# Editing a nanobody against a Pseudonocardiaceae cyclic nucleotide-binding protein

This site on a cyclic nucleotide-binding protein from Pseudonocardiaceae mixes greasy and charged surfaces. A binder must cover leucine-bearing helices and a proline-rich loop while accommodating acidic and basic side chains that are costly to bury without a partner. All structures and binding effects here are computed rather than measured, and may be mistaken.

Target sequence: MDGQPVRLRDGRTVFVTRVSPADAEELGEALVEADRDTLYRRFCGPPPKVTPRLLAHLTELDFDRRYALVARDEAGKGVAIARYEATIQPGVAEIAVAVKPGWRRAGLATALVTKLAEAASRHGFSEFAATYLADNRAVADLLDSAGARRVITDGLADAAVRLPSQTSTVDL

Starting nanobody: QLQLVESGGGLVQAGGSMRLSCAASGSFFFYNMGWHRQAPGKQRELVAAIISYLIMYDDSVKGRFTISRDNTKNTVYLQMNSLKVEDTAVYYCARFALFGWYAAYWGQGTQVTVSS

Structure prediction before any mutation:
Amino acid sequence: MDGQPVRLRDGRTVFVTRVSPADAEELGEALVEADRDTLYRRFCGPPPKVTPRLLAHLTELDFDRRYALVARDEAGKGVAIARYEATIQPGVAEIAVAVKPGWRRAGLATALVTKLAEAASRHGFSEFAATYLADNRAVADLLDSAGARRVITDGLADAAVRLPSQTSTVDL
Amino acid sequence: QLQLVESGGGLVQAGGSMRLSCAASGSFFFYNMGWHRQAPGKQRELVAAIISYLIMYDDSVKGRFTISRDNTKNTVYLQMNSLKVEDTAVYYCARFALFGWYAAYWGQGTQVTVSS
């Protein structure tokens, strides 16, 4: 199994790798599933169509200003994705994380976001920004525990969290 | 707080042009913005979006509509050319979350009516 093993609080192990173009088909299927949930909840608007151009955009990354990680179970199935993308505000990256329902509340999102924060700090970012549903307790708890400050408007939360300072030393 | 205010709608003859504007204000400025529309009796549909540097259009408007942004004015535009009666709708400005593509905030909407 390729990737960095991560042991979850519930005893399961996932394998974390950088997202690559090989992940495009599986990501496309996951986006279609998430779209249905989003349309039913409070947003009432369809997302962009899942096209080869969108999937290429999401999976062809420089791992500097746009960085993404996928976690896979022992069978190789993707169970979580986390990503950051630079914003137009210097030093600020927007993050997103999605964890499949059967894999929530086991520390997986925290593990992925921690790895993203380490990567973002190395690449000159000092702050993460996130937008999420205000009733999404898992994301809210994660960001609050990281010291996020947030504003809630119309059922949506916008949050910002300072990234820890990195030393100038590169870890292996 | 983020606020989205649309302007520029109105009545136009088929074949004509119109430019919509969406001014964004508030504590955050995010890179993902777009336009949806809702015709009478229909579901809201995506028209155009800017997602990071990727620009996407619904097939029904490709080649006729152009989305653009002016970051110095915190404003997103929708230039609509070669308008058809089928383009008649309330047009909503939206801000998207990075992942999941759903709209995070909506404006109040601006009516566009295309007469034959």

Numbering is sequential along each chain and follows no antibody scheme. Edited residues always belong to the binder, and the starting nanobody is the first running best.

## 1. Positions 51, 98 and 102

Tyrosine in place of both Ile51 and Leu98, with histidine in place of Tyr102, is far inferior by the score. Ile51 in CDR2 originally rests against target Pro48, while the two CDR3 residues make no lasting contact. The variant has no reliable pose, so the cause is unresolved.

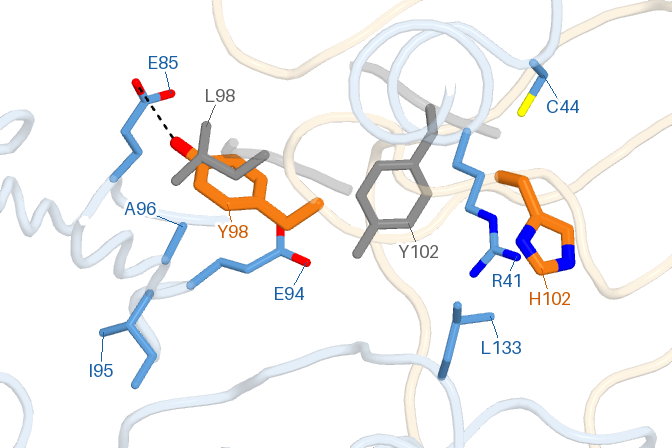
Tyrosine in place of Leu98 and histidine in place of Tyr102 near target Arg41, Cys44 and Glu94, with old side chains gray, new ones orange and target residues blue. The close-ups each come from a single predicted structure, whose polar contacts are dashed; the text follows the consensus of the predictions, so the two can differ.

## 2. Positions 29, 30 and 101

Threonine in place of Phe29, arginine in place of Phe30 and tyrosine in place of Trp101 give a far inferior score. Beforehand, the CDR1 phenylalanines cover target Ile88, Glu94 and Ala129, and Trp101 in CDR3 lies among target leucines and prolines. Each edit adds polarity, which may disturb this packing, but the variant cannot be placed with confidence.

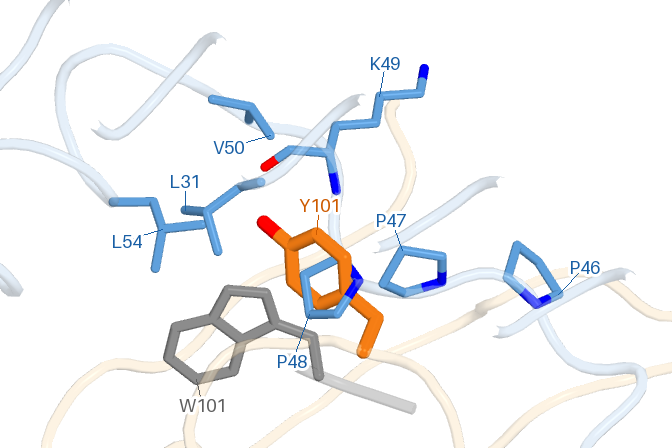
Tyrosine in place of Trp101, overlaid on the earlier pose, near target Leu31, Pro47, Pro48 and Leu54.

## 3. Positions 54 and 58

With tyrosine in place of Leu54 and valine in place of Asp58, both in CDR2, the design is inferior by the score. Tyrosine keeps the leucine's contacts with target Arg53, Leu54 and His57, position 58 stays disengaged, and binder Leu98 gains packing against target Arg83 and Ala96. These contacts do not explain the decline.

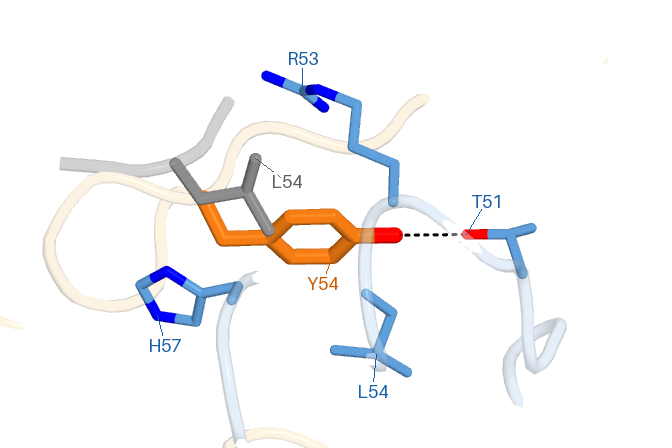
Tyrosine in place of binder Leu54, beside target Arg53, Leu54 and His57.

## 4. Positions 30, 53 and 104

Arginine in place of Phe30, phenylalanine in place of Tyr53 and glutamine in place of Ala104 are together far inferior by the score. In the running best, Tyr53 in CDR2 leans on target His57, and Ala104 in CDR3 grazes target Phe43, Thr131 and Leu156. No dependable pose emerges. Arg30, shared with trial 2, is a suspect but is not tested alone.

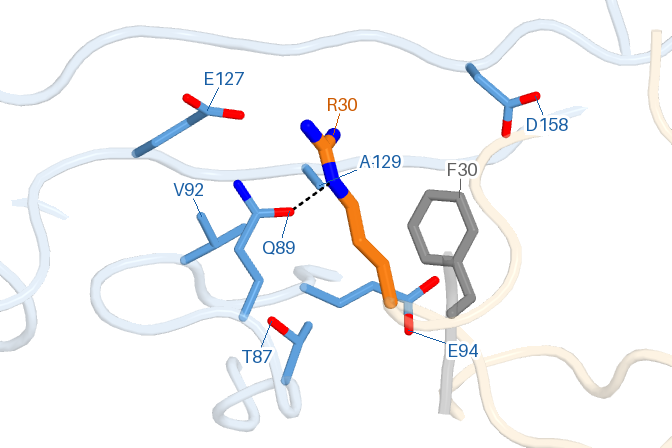
Arginine in place of Phe30, near target Glu94, Ala129 and Asp158.

## 5. Positions 32 and 55

Pairing arginine in place of Asn32 with glutamine in place of Ile55 proves far inferior by the score. Asn32 in CDR1 only brushes target Glu94, and the backbone of Ile55 in CDR2 hydrogen-bonds to target Arg53. Arginine could in principle pair with that glutamate, but the new pose is too uncertain to show any such bond.

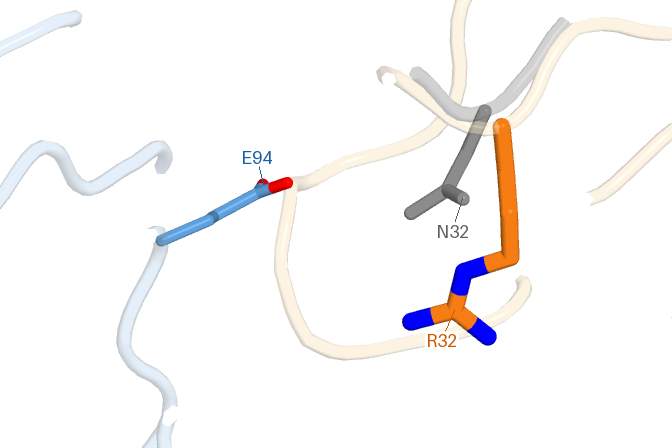
Arginine in place of Asn32, overlaid on the earlier pose, beside target Glu94.

## 6. Positions 51, 54 and 100

A variant with threonine in place of Ile51, glutamate in place of Leu54 and alanine in place of Gly100 is far inferior by the score. The CDR2 edits put polar groups where nonpolar ones meet target Pro48 and Leu54, while Gly100 in CDR3 has no stable contact to lose. Burying a charge may be costly here, though no trustworthy pose confirms it.

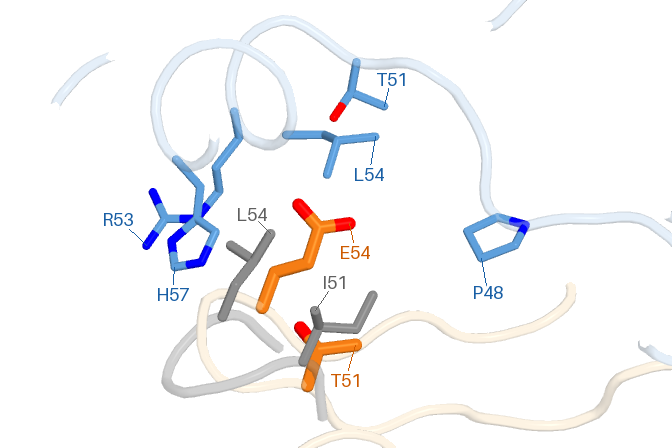
Glutamate in place of binder Leu54 and threonine in place of Ile51, near target Pro48, Arg53, Leu54 and His57.

## 7. Positions 29, 100 and 102

Glycine in place of Phe29, asparagine in place of Gly100 and arginine in place of Tyr102 are superior by the score, and all three enter the running best. Where tyrosine has no lasting partner, Arg102 forms a salt bridge with target Asp35, hydrogen-bonds to the target backbone at Asp35 and Gly45, and lies along target Tyr40, Cys44 and Pro47. Its long stem and charged tip plausibly suit this mixed surface, although the credit cannot be divided.

Asn100 also meets target Tyr40, and position 29 trades packing against target Ile88 for a backbone hydrogen bond to target Gln89. Elsewhere, binder Leu98 gains strand contacts, while binder His36 and Ile51 lose contacts with the target's proline-rich loop.

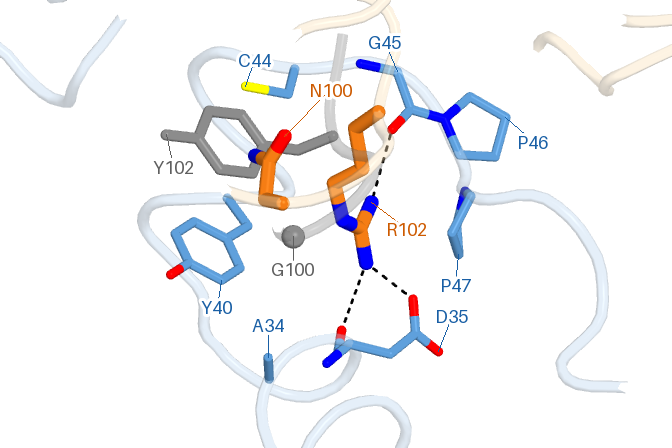
Arginine in place of Tyr102 and asparagine in place of Gly100, near target Asp35, Tyr40 and Gly45.

## 8. Positions 53 and 95

Valine in place of Tyr53 with histidine in place of Arg95 is inferior by the score to the new running best. Valine loses contact with target His57. In CDR3, histidine gives up the arginine's salt bridge to target Glu94 and hydrogen bond to target Thr131, probably because it is shorter and mostly neutral. Either edit could account for the decline.

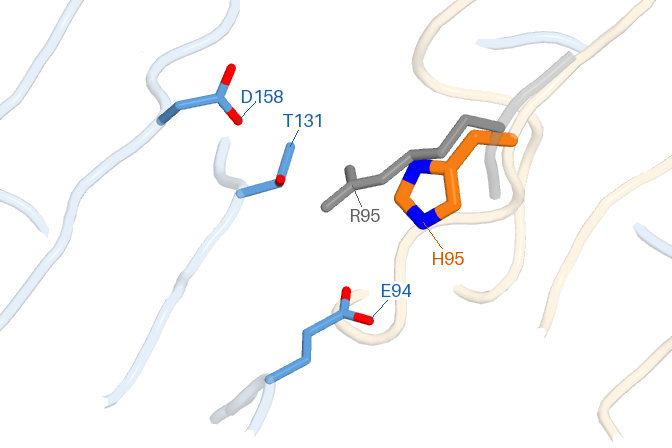
Histidine in place of Arg95, near target Glu94, Thr131 and Asp158.

## 9. Positions 27 and 100

Methionine in place of Ser27 and glycine in place of Asn100 leave the design far inferior by the score, with no reliable pose. Ser27 in CDR1 only skims target Gln89, whereas Asn100 rests on target Tyr40. The starting design holds a pose with Gly100, so methionine or the changed surroundings may be responsible.

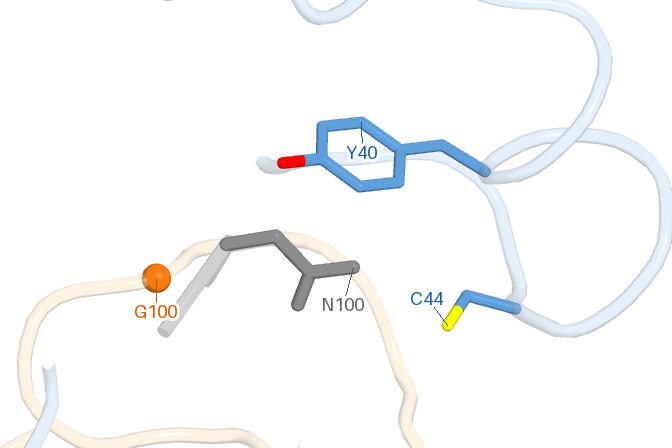
Glycine in place of Asn100, overlaid on the earlier pose, near target Tyr40 and Cys44.

## 10. Positions 27 and 98

With lysine in place of Ser27 and arginine in place of Leu98, the result is far inferior by the score. Leu98 by now nestles against target Arg83, Glu85, Glu94, Ile95 and Ala96. Arginine may fit poorly despite the nearby acids, but the pose is uncertain and, as in trial 9, Ser27 is also lost.

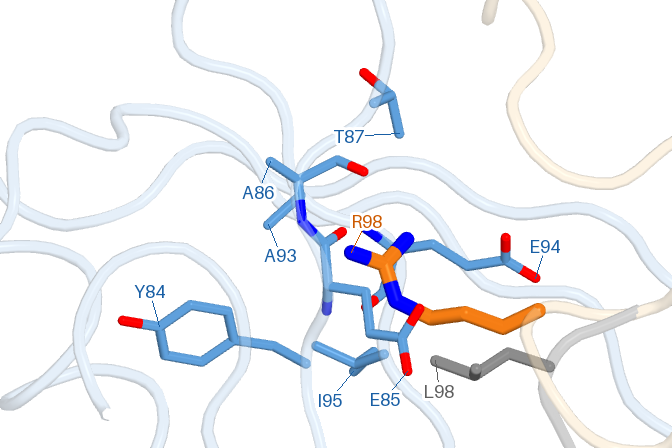
Arginine in place of Leu98, overlaid on the earlier pose, near target Glu85, Glu94 and Ile95.

## 11. Positions 28, 55 and 101

Glycine in place of Phe28, proline in place of Ile55 and leucine in place of Trp101 are about level by the score and are not kept. Position 28 in CDR1 leaves target Ala129 and Ala160, and proline loses the backbone hydrogen bond to target Arg53. Leu101 keeps contact with target Leu58 and exchanges target Arg83 for Pro48, suggesting that a smaller hydrophobic group can serve.

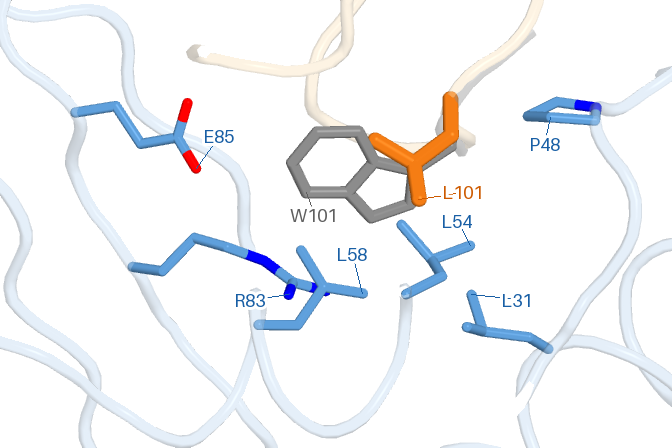
Leucine in place of Trp101, near target Pro48, Leu58 and Arg83.

## 12. Positions 28 and 101

Glycine in place of Phe28 plus phenylalanine in place of Trp101 is comparable by the score, so the running best stands. The Gly28 backbone hydrogen-bonds to target Gln89, and Phe101 still reaches target Leu58. Binder His36 regains its bond to the target Pro46 backbone, while binder Asn100 leaves target Tyr40. Gains and losses may cancel.

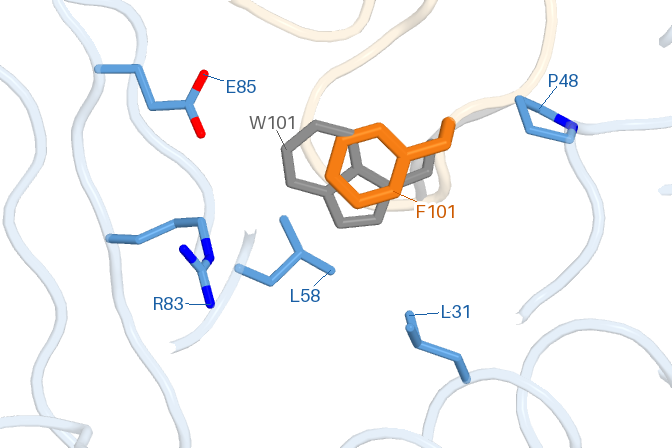
Phenylalanine in place of Trp101, near target Leu31, Leu58 and Arg83.

## 13. Positions 28 and 31

Glycine in place of Phe28 with leucine in place of Tyr31 is superior by the score, and both CDR1 edits carry forward. Gly28 again bonds to target Gln89. Position 31 keeps target Thr87 but shifts from target Ala86 and Ile88 to Glu85 and Glu94. Binder His36 and Ile51 recover their loop contacts, though binder Phe99 loses some packing. A less bulky CDR1 may settle more easily, but neither edit is isolated.

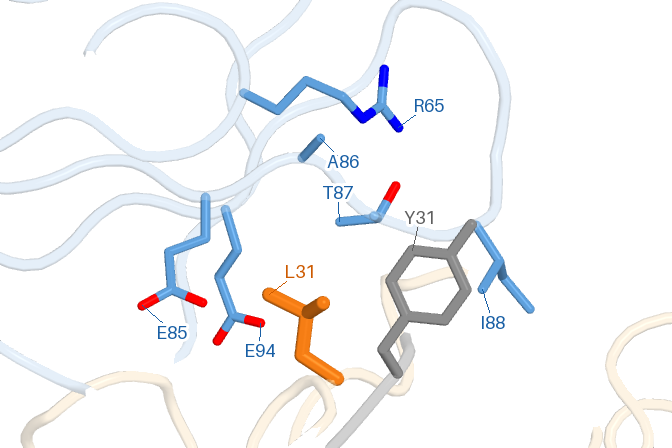
Leucine in place of Tyr31, near target Glu85, Thr87, Ile88 and Glu94.

## 14. Positions 51 and 97

Leucine in place of both Ile51 and Ala97 yields a design superior by the score, which becomes the running best. Leu97 in CDR3 keeps target Thr131 and extends to target Leu156, plausibly covering more nonpolar surface. Leu51 retains a backbone hydrogen bond to target His57 but leaves target Pro48. New contacts from binder Gly29 and Phe30 around target Thr87 and Ile88 may also contribute.

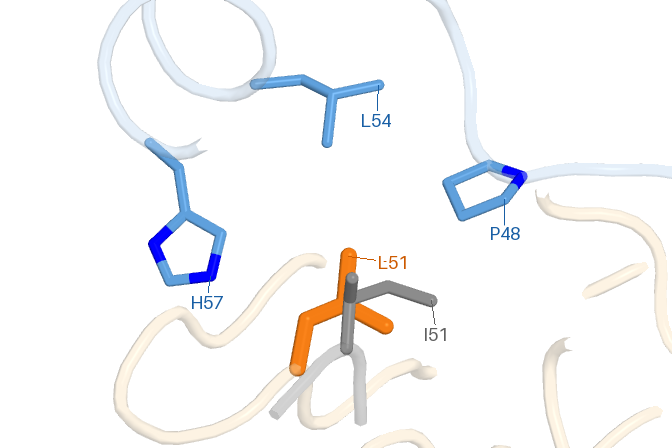
Leucine in place of Ile51, near target Pro48, Leu54 and His57.

## 15. Positions 55 and 97

Threonine in place of Ile55 and isoleucine in place of Leu97 leave the score essentially unchanged and are not adopted. Position 55 still bonds to target Arg53 through its backbone, which may explain the tolerance. Ile97 preserves the packing against target Thr131 and Leu156, although binder Phe99 loses touch with the latter.

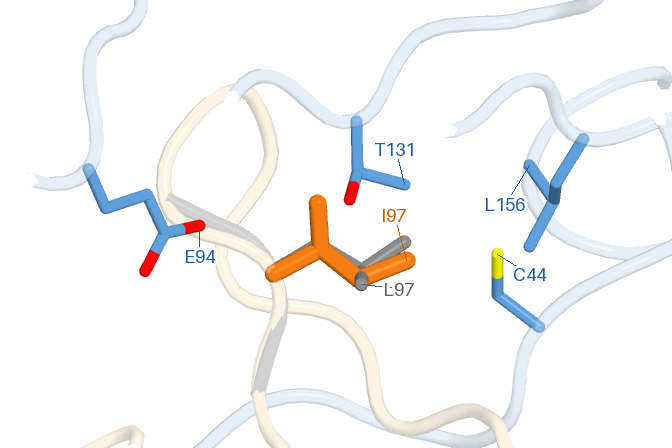
Isoleucine in place of Leu97, near target Thr131 and Leu156.

## What the target wants from a binder

The overall best is the design from trial 14, far superior to the start by the score and with a confidently predicted interface. It carries Gly28, Gly29, Leu31, Leu51, Leu97, Asn100 and Arg102.

Final sequence: QLQLVESGGGLVQAGGSMRLSCAASGSGGFLNMGWHRQAPGKQRELVAAILSYLIMYDDSVKGRFTISRDNTKNTVYLQMNSLKVEDTAVYYCARFLLFNWRAAYWGQGTQVTVSS

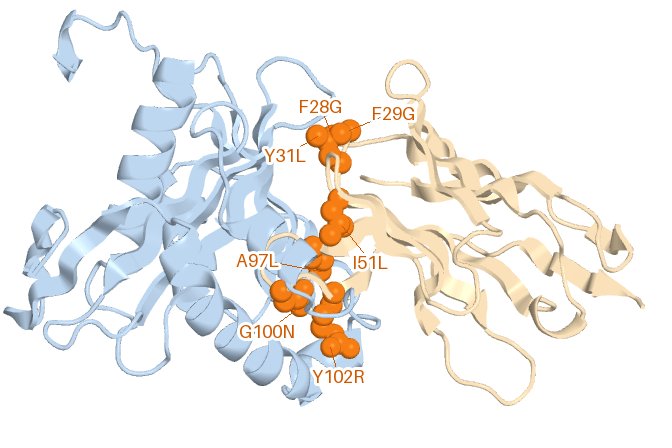
The final complex, with the target pale blue, the binder pale orange and side chains that differ from the start as orange spheres.

The predictions favor a CDR3 with arginines flanking a largely hydrophobic stretch. Binder Arg95 pairs with target Glu94 and Asp158, and binder Arg102 with target Asp35. Between them, Leu97, Leu98 and Phe99 cover the target's strands, Asn100 meets target Tyr40, and a hydrophobic residue at 101 meets target Leu58. In CDR1 they favor glycines at 28 and 29, whose backbones bond to target Gln89 and Ile88, followed by nonpolar Phe30 and Leu31. In CDR2 they favor keeping Tyr53 and Leu54 against the helix around target His57.

The predictions argue against new charges at binder positions 30, 32, 54 and 98, long side chains at 27, and shorter ones at 53 and 95. Because every trial combines edits, each of these preferences is an inference.